# Side-chain edits in a minibinder against PilT

The binder covered a patch of the twitching motility protein PilT from Sphingomonadaceae, where an acidic, proline-containing loop lay beside helices bearing aromatic side chains. The target sequence may represent one domain of the protein.

Target sequence: MKLIIDTHIMLWWLDDDSRLSRRSRAVIADPENCVLVSQVSLWEIAIKHRVGKLHVGPADIFPRLAEFGFELLPLANAHLFALERLQVLHGDPFDHLLLAQAVHEKAVMMSADRIMQQYGVPCLPA

Starting binder, 63 residues: MKTPLERLREQYRKGNYGAVRRLKASYERRIKKLKKEGKIKEAEELEKELKENSKIFREVEKE

This is the structural model for those sequences.
């Protein structure tokens, strides 16, 4: 299965945070799954770290993603074209790009945000 | 249907050492939690599964 995890899911997995359910941990841990972290999520982290809203930045995150075999999903033009066709149900621009990537890549989305399930993308909760 | 450890061996053969480390971390975290909850027999079952694949984990750690 191709799985995109959002920023919160990625950070919670790296920290072994209890907000990830046992079921979601098993999906991420399954070595047959291609677990993707979007470049959009790393951009979100960089912004939040730069303004002091997050204590970790890309330099802390990249080596750990590589260590655990998370694949980076670059932002491509085709993802932007998919974004143009996405309905607008909420105002989070990071979420919109992640959803557009999931549509284009035909990936399952894992997110704690229940509004993500309303976009019609295959979605797993936290 | 293949078990996570059977899929682990396939990914190891493909050179996906990050995926191997990810599964190992998940087992270790689960074992620690089960021991904290007093579920010792369940923890021992997971420890046995890790031991059955200990050669793979040692080889990946050398990389």
């Amino acid at each position: 299965m191709k799985l995109i995890i959002d920023t919160h899911i990625m950070l919670w997995w790296l920290d072994d945070d209890s907000r990830l359910s046992r079921r979601s941990r098993a999906v991420i841990a399954d070595p047959e799954n291609c677990v993707l972290v979007s470049q959009v999520s790393l951009w979100e982290i960089a912004i939040k770290h730069r303004v002091g809203k997050l204590h970790v930045g890309p330099a802390d995150i990249f080596p750990r993603l590589a260590e655990f075999g998370f694949e980076l999903l670059p932002l491509a033009n085709a993802h932007l074209f998919a974004l143009e066709r996405l309905q607008v149900l909420h105002g989070d621009p990071f979420d919109h790009l992640l959803l557009a990537q999931a549509v284009h890549e035909k990936a399952v989305m894992m997110s704690a945000d229940r509004i993500m399930q309303q976009y019609g993308v295959p979605c797993l909760p936290a | 249907m293949k078990t996570p450890l059977e899929r682990l061996r396939e990914q190891y053969r493909k050179g996906n050492y990050g995926a191997v480390r990810r599964l190992k971390a998940s087992y270790e975290r689960r074992i620690k939690k089960l021991k904290k909850e007093g579920k010792i027999k369940e923890a021992e079952e997971l420890e046995k599964e890790l031991k059955e694949n200990s050669k793979i984990f040692r080889e990946v750690e050398k990389e």

All structures and binding outcomes described here were predicted by computation, and none was measured in an assay. Each candidate carried a single edit and was compared with the reference, meaning the best design up to that point. The starting binder served as the first reference.

## R30A

R30A shortened binder Arg30, which sat in the second helix close to the like charge of target Arg22. With the edit in place, the binder was predicted to match the reference. Alanine made no steady contact with the target. Removing the nearby positive charge brought no evident benefit, suggesting that any repulsion had been minor, and the edit was not kept.

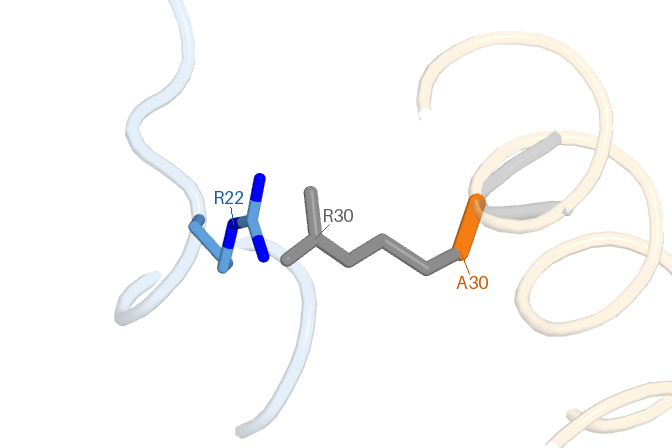
R30A near target Arg22, with the old side chain in gray, the new one in orange and target residues in blue, as in all close-ups. These views use one predicted model apiece and draw its polar contacts as dashes; the discussion ignores those that don't recur across predictions.

## R22M

Binder Arg22, in the second helix, packed against target Trp13, Ile28, Phe68 and Phe70 and hydrogen-bonded to the backbone of Ile28, Asp30, Asn33, Phe68 and Gly69. With R22M, the predicted affinity fell sharply. The candidate could not be placed reliably on the target. Methionine is long and flexible but lacks arginine's hydrogen-bond donors, so packing alone was probably insufficient here.

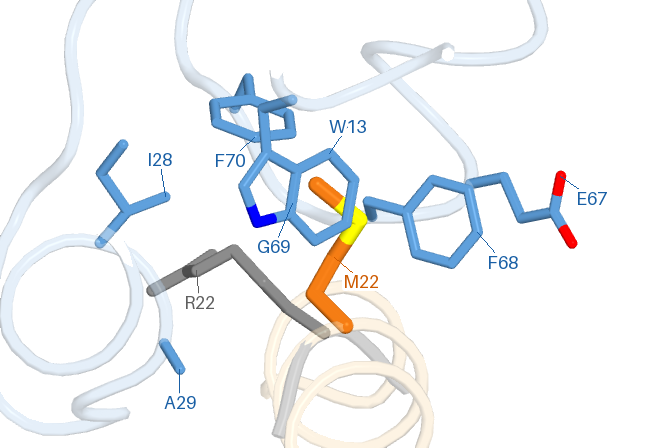
R22M laid onto the reference pose, with target Trp13, Ile28, Phe68 and Phe70 among the residues shown.

## R7K

R7K altered the first helix, where binder Arg7 lay against target Asp30 and Glu32 and formed salt bridges with them. Swapping in lysine gave a stronger binder in the prediction. Lys7 preserved the salt bridges and also packed on target Pro31. Elsewhere, binder Lys2 paired with target Glu32, and binder Ala25 met target Trp13. The slimmer side chain may have fitted the acidic loop more closely while supplying the same charge. This candidate became the reference.

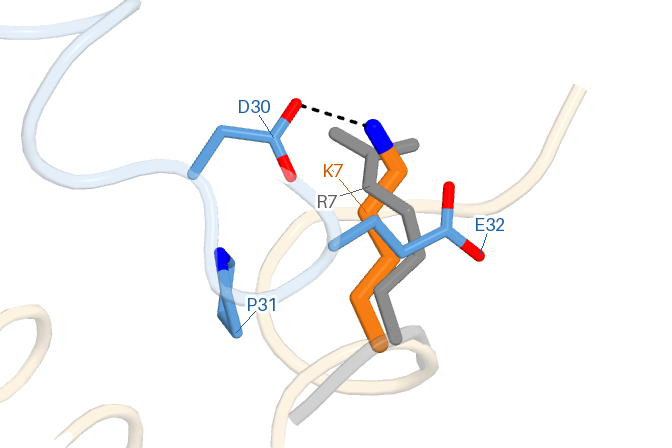
R7K beside target Asp30, Pro31 and Glu32.

## Y17L

Y17L replaced binder Tyr17, a second-helix residue with no persistent target contact. Next to the reference, the variant was predicted to bind far worse. Leucine did not engage the target either. Binder Arg29 gained a hydrogen bond to the backbone of target Leu14, while binder Leu23 and Ala25 lost their packing on target Ala29 and Trp13, respectively. Tyrosine may have supported the binder's own structure, but the contacts did not establish a cause.

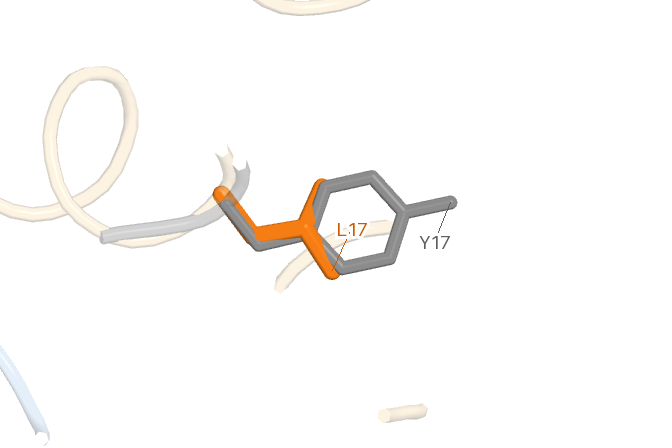
Y17L, with no target residue near enough to be drawn.

## L8W

Binder Leu8, in the first helix, only grazed target Pro31. With L8W in place, the binder underperformed the reference by a wide margin in the prediction. Tryptophan found no stable contact, and binder Arg22 exchanged its backbone hydrogen bond with target Asp30 for one with Gly69. The rigid indole was probably too bulky to settle beside the proline.

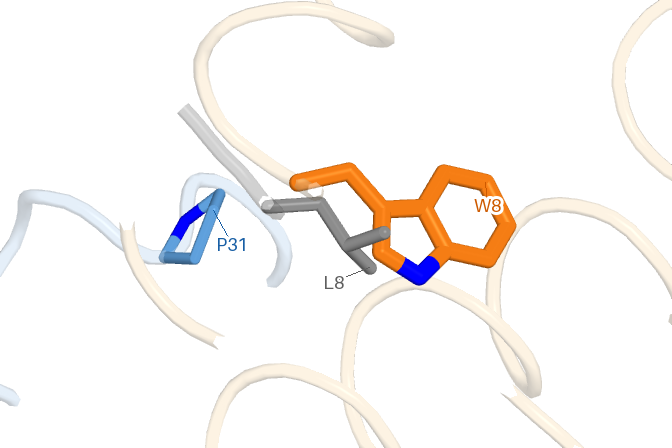
L8W and target Pro31.

## R22G

R22G removed the side chain of binder Arg22, which rested on target Trp13, Ile28, Phe68 and Phe70 and bonded to the surrounding backbone. The computed affinity dropped steeply, and no dependable binding arrangement emerged. Glycine could supply neither the packing nor the side-chain hydrogen bonds, and it may also have weakened the helix.

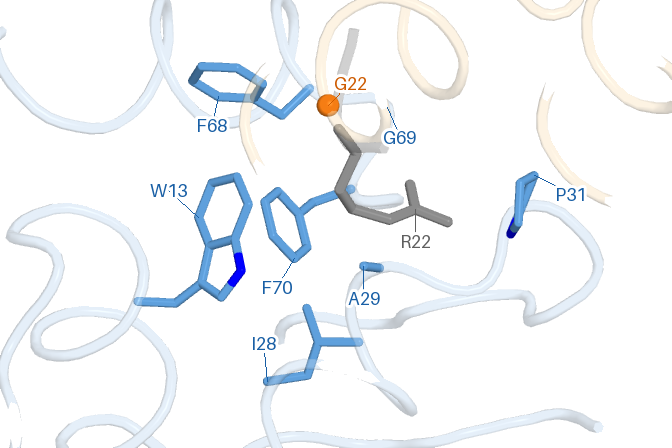
R22G superimposed on the reference pose, near target Trp13, Ile28, Phe68 and Phe70.

## Q11W

Binder Gln11 packed on target Pro31 from the first helix. Swapping in Q11W left a much weaker binder in the prediction, with an uncertain position on the target. Aromatic rings often stack well on proline, but this site may have needed glutamine's narrow shape or its neutral amide.

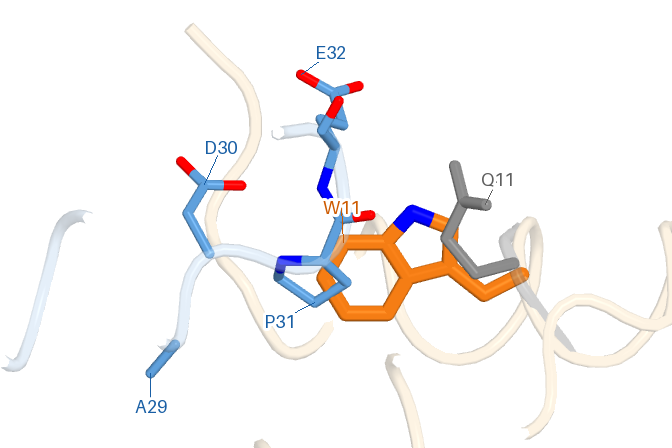
Q11W laid onto the reference pose beside target Ala29, Asp30, Pro31 and Glu32.

## A19K

A19K lengthened binder Ala19, which touched target Pro31 from the second helix. The variant was predicted to bind about as well as the reference. Lysine kept the packing and added a hydrogen bond to the Pro31 backbone, and binder Arg30 came against target Arg22. Meanwhile, binder Arg22 gained a backbone bond to target Gly69 but lost those to Asp30 and Asn33. These changes may have offset one another, and Ala19 was retained.

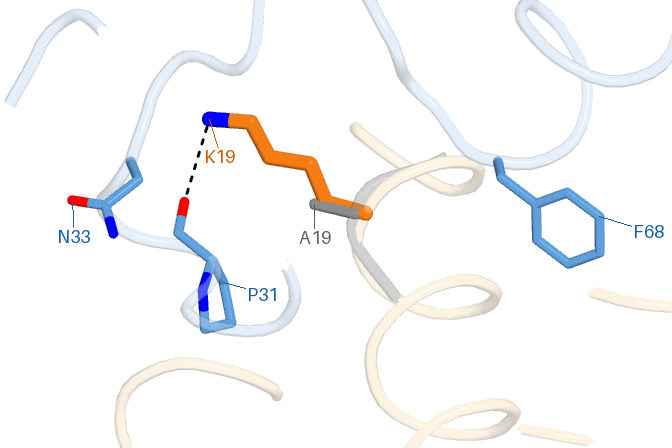
A19K with target Pro31, Asn33 and Phe68.

## L8M

L8M placed an unbranched side chain where binder Leu8 made only glancing contact with target Pro31. With this edit, the binder was predicted to outperform the reference. Met8 packed against the proline ring. Its flexibility probably let it reach a surface that branched leucine and bulky tryptophan had fitted poorly. The candidate, now carrying R7K and L8M, became the reference.

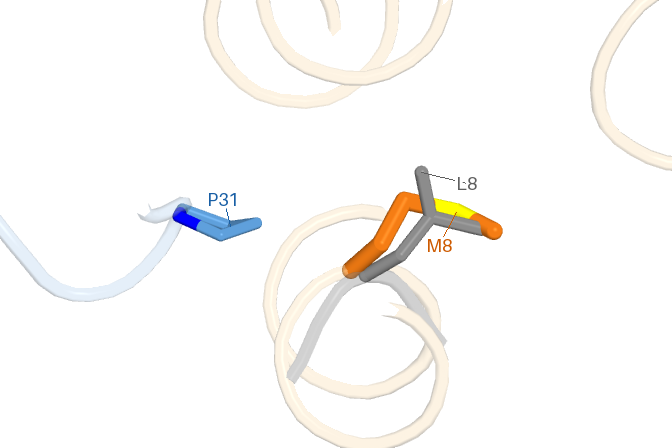
L8M next to target Pro31.

## R22V

R22V put a short, branched residue in place of binder Arg22, whose contacts spanned the hydrophobic cluster around target Trp13 and the adjoining backbone. The modelled affinity fell a long way, and the complex had no well-defined arrangement. Valine presumably lacked both the reach and the donors to engage those backbone carbonyls.

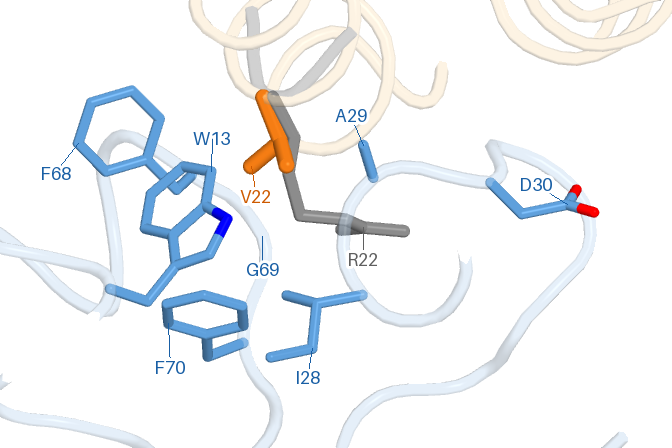
R22V overlaid on the reference pose, with target Trp13, Ile28, Val35, Phe68 and Phe70.

## R22W

R22W introduced an indole where binder Arg22 lay among target Trp13, Ile28, Phe68 and Phe70. The swap was predicted to produce a far weaker binder, for which no trustworthy pose was obtained. Tryptophan offered ample surface, but its rigid ring and lone NH group were unlikely to reproduce the hydrogen bonding of a guanidinium group.

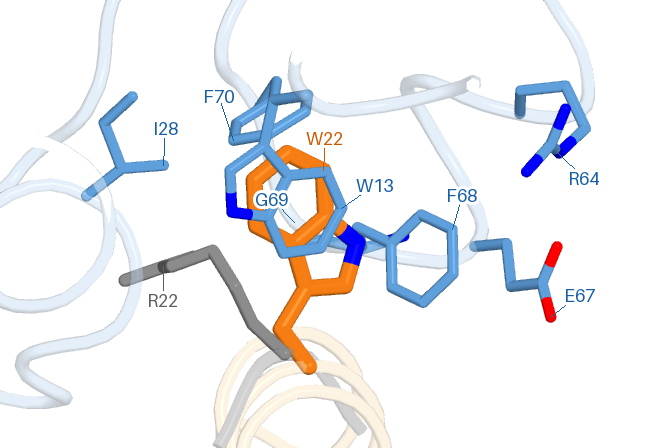
R22W placed on the reference pose, near target Trp13, Ile28, Arg64, Phe68 and Phe70.

## R29H

Binder Arg29, in the second helix, hydrogen-bonded to the backbone of target Trp13, packed on Asp16 and sat near the like charge of Arg64. Next to the reference, the R29H variant bound about equally well in the prediction. Histidine gave up the Trp13 bond but packed against and hydrogen-bonded to target Asp16 and Arg25, while binder Lys32 formed a salt bridge with Asp16. One set of polar contacts appeared to substitute for another, and the reference was unchanged.

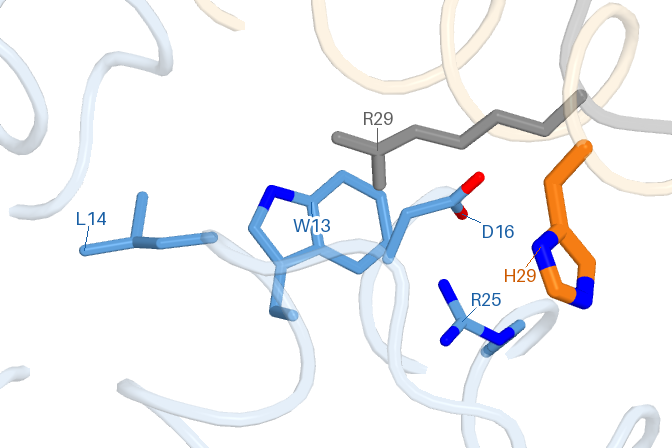
R29H among target Trp13, Leu14, Asp16 and Arg25.

## R22Y

R22Y exchanged binder Arg22, with its aromatic neighbours and its bonds to the backbone of target Ile28, Asp30, Asn33 and Phe68, for tyrosine. With the edit in place, the binder was predicted to fall far short of the reference. Its location on the target was unresolved. A hydroxyl on a stiff ring probably could not replace a charged group that donates hydrogen bonds in several directions.

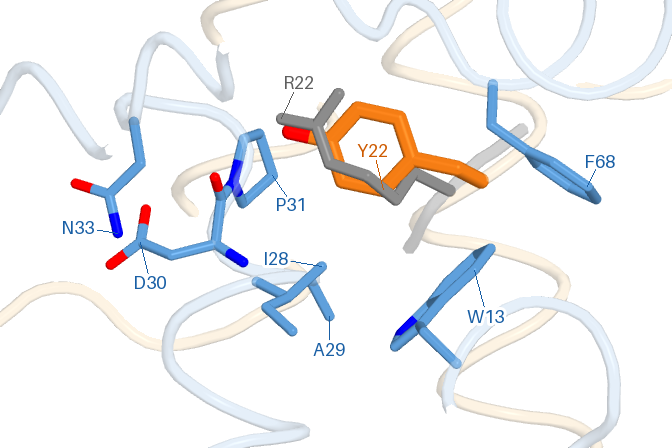
R22Y laid onto the reference pose, with target Trp13, Ile28, Asp30, Asn33 and Phe68.

## M8F

M8F brought an aromatic ring to the site where binder Met8 packed on target Pro31. The predicted affinity declined greatly. Phenylalanine merely brushed the proline, although binder Arg30 gained contact with target Arg22. Together with the leucine and tryptophan results, this suggested that flexibility and fit mattered more at position 8 than hydrophobic bulk.

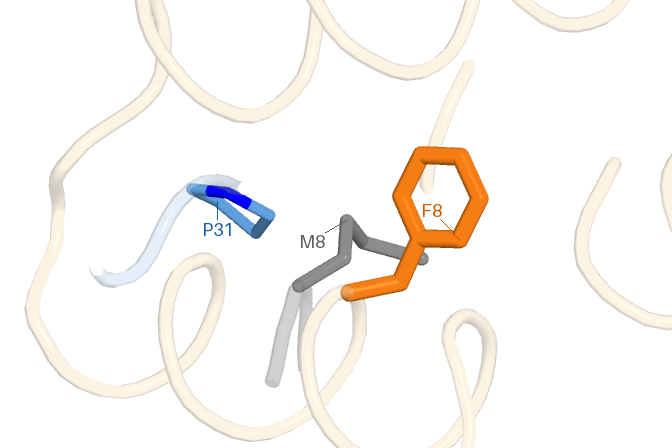
M8F alongside target Pro31.

## R22F

R22F substituted a nonpolar ring for binder Arg22, which combined packing on target Trp13, Ile28, Phe68 and Phe70 with backbone hydrogen bonds. Swapping it in gave a much weaker binder by computation, without a credible docking position. As with the other replacements here, the likely problem was the loss of the guanidinium group, for which aromatic surface did not compensate.

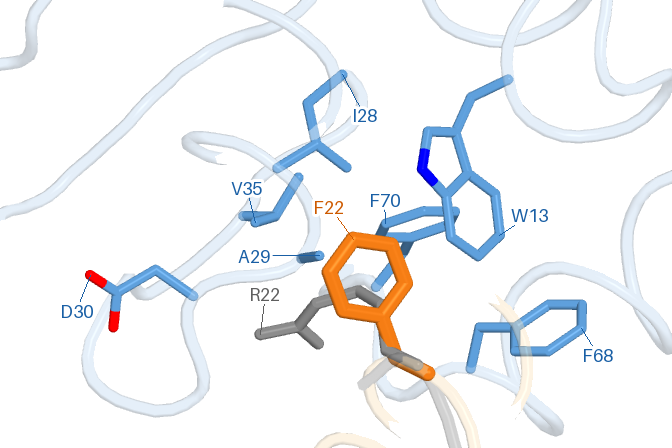
R22F superimposed on the reference pose, near target Trp13, Ile28, Val35, Phe68 and Phe70.

## Q11W with Met8 present

Q11W was applied to the reference containing Met8, in which binder Gln11 still rested on target Pro31. Next to that reference, the variant was predicted to bind far worse. Its pose was again uncertain, so methionine one helical turn away had apparently not made the indole any easier to accommodate.

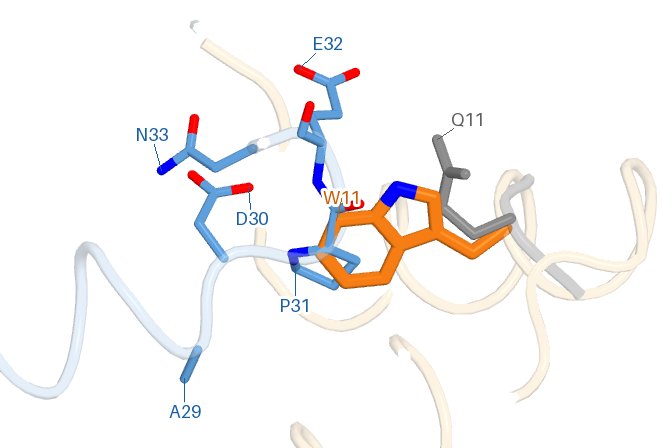
Q11W overlaid on the reference pose, beside the target stretch from Ala29 to Asn33.

## Q11E

Q11E gave a negative charge to the binder side chain that packed on target Pro31, with little change in shape. With it in place, the binder was predicted to underperform the reference severely, and no reliable complex was found. A carboxylate may have been repelled by target Asp30 and Glu32, which flank the proline. Since tryptophan had also fared badly, the position seemed to need both modest size and an absence of negative charge.

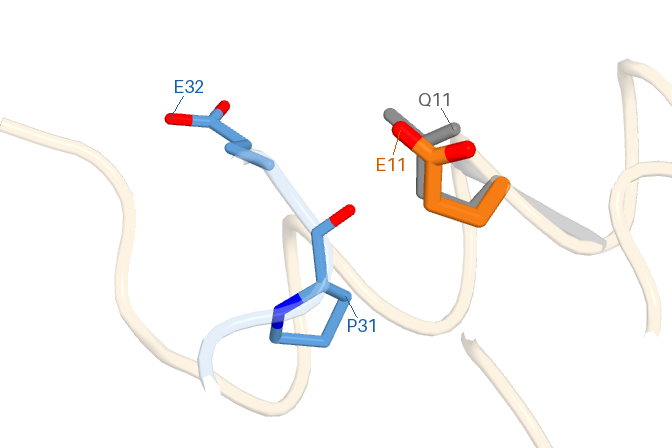
Q11E laid onto the reference pose near target Pro31 and Glu32.

## R21F

Binder Arg21, in the second helix, packed on target Glu67 and Phe68 and hydrogen-bonded to the Glu67 backbone. With R21F, the predicted affinity fell, though less steeply than with the edits at position 22. Phenylalanine retained the packing but could not form the hydrogen bond. That loss, perhaps with the removal of a positive charge near the glutamate, probably explained the decline.

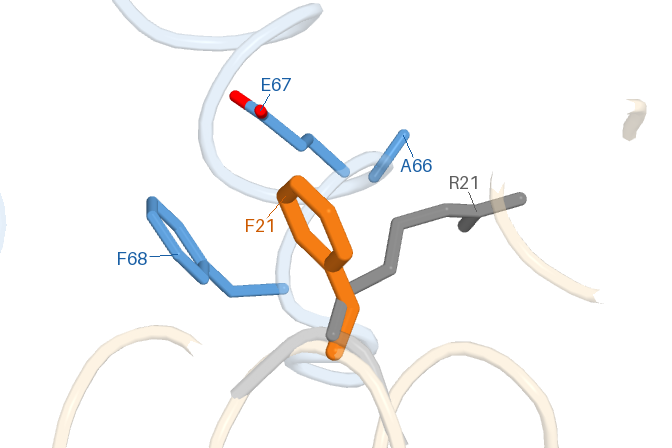
R21F with target Ala66, Glu67 and Phe68.

## Best design and what the target favored

The best design carried R7K and L8M. It was predicted to bind far better than the starting binder, and its interface was modelled with confidence.

Final sequence: MKTPLEKMREQYRKGNYGAVRRLKASYERRIKKLKKEGKIKEAEELEKELKENSKIFREVEKE

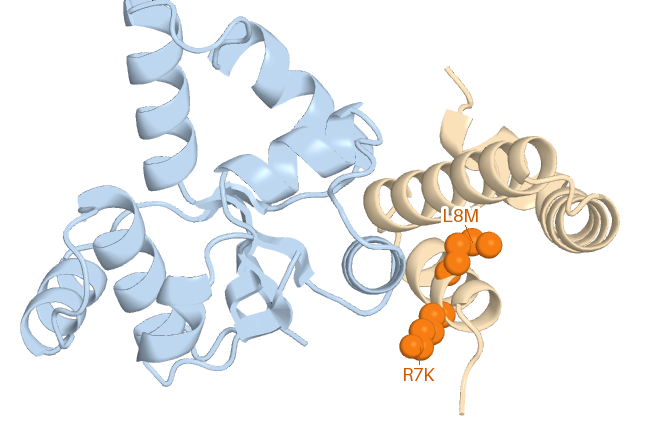
The whole final complex, with the target in pale blue, the binder in pale orange and the side chains that differ from the start as orange spheres.

The predictions favored arginine at binder position 22, where it packed among target Trp13, Ile28, Phe68 and Phe70 while hydrogen-bonding to the nearby backbone. Every replacement tried, whether small, aliphatic or aromatic, was strongly disfavored. Arginine was also preferred to phenylalanine at binder position 21, facing target Glu67 and Phe68.

Along the target's Asp30–Pro31–Glu32 loop, the predictions favored positive charge toward the acids and slender side chains against the proline. Lysine was preferred at binder position 7, flexible methionine at 8 and neutral glutamine at 11, with binder Ala19 and Leu23 completing the packing on Pro31. The changes to avoid were aromatic bulk at position 8, tryptophan or glutamate at 11, and leucine in place of binder Tyr17, even though that tyrosine had no steady contact with the target. Binder positions 19, 29 and 30 accepted lysine, histidine and alanine, respectively, with no clear change in predicted binding.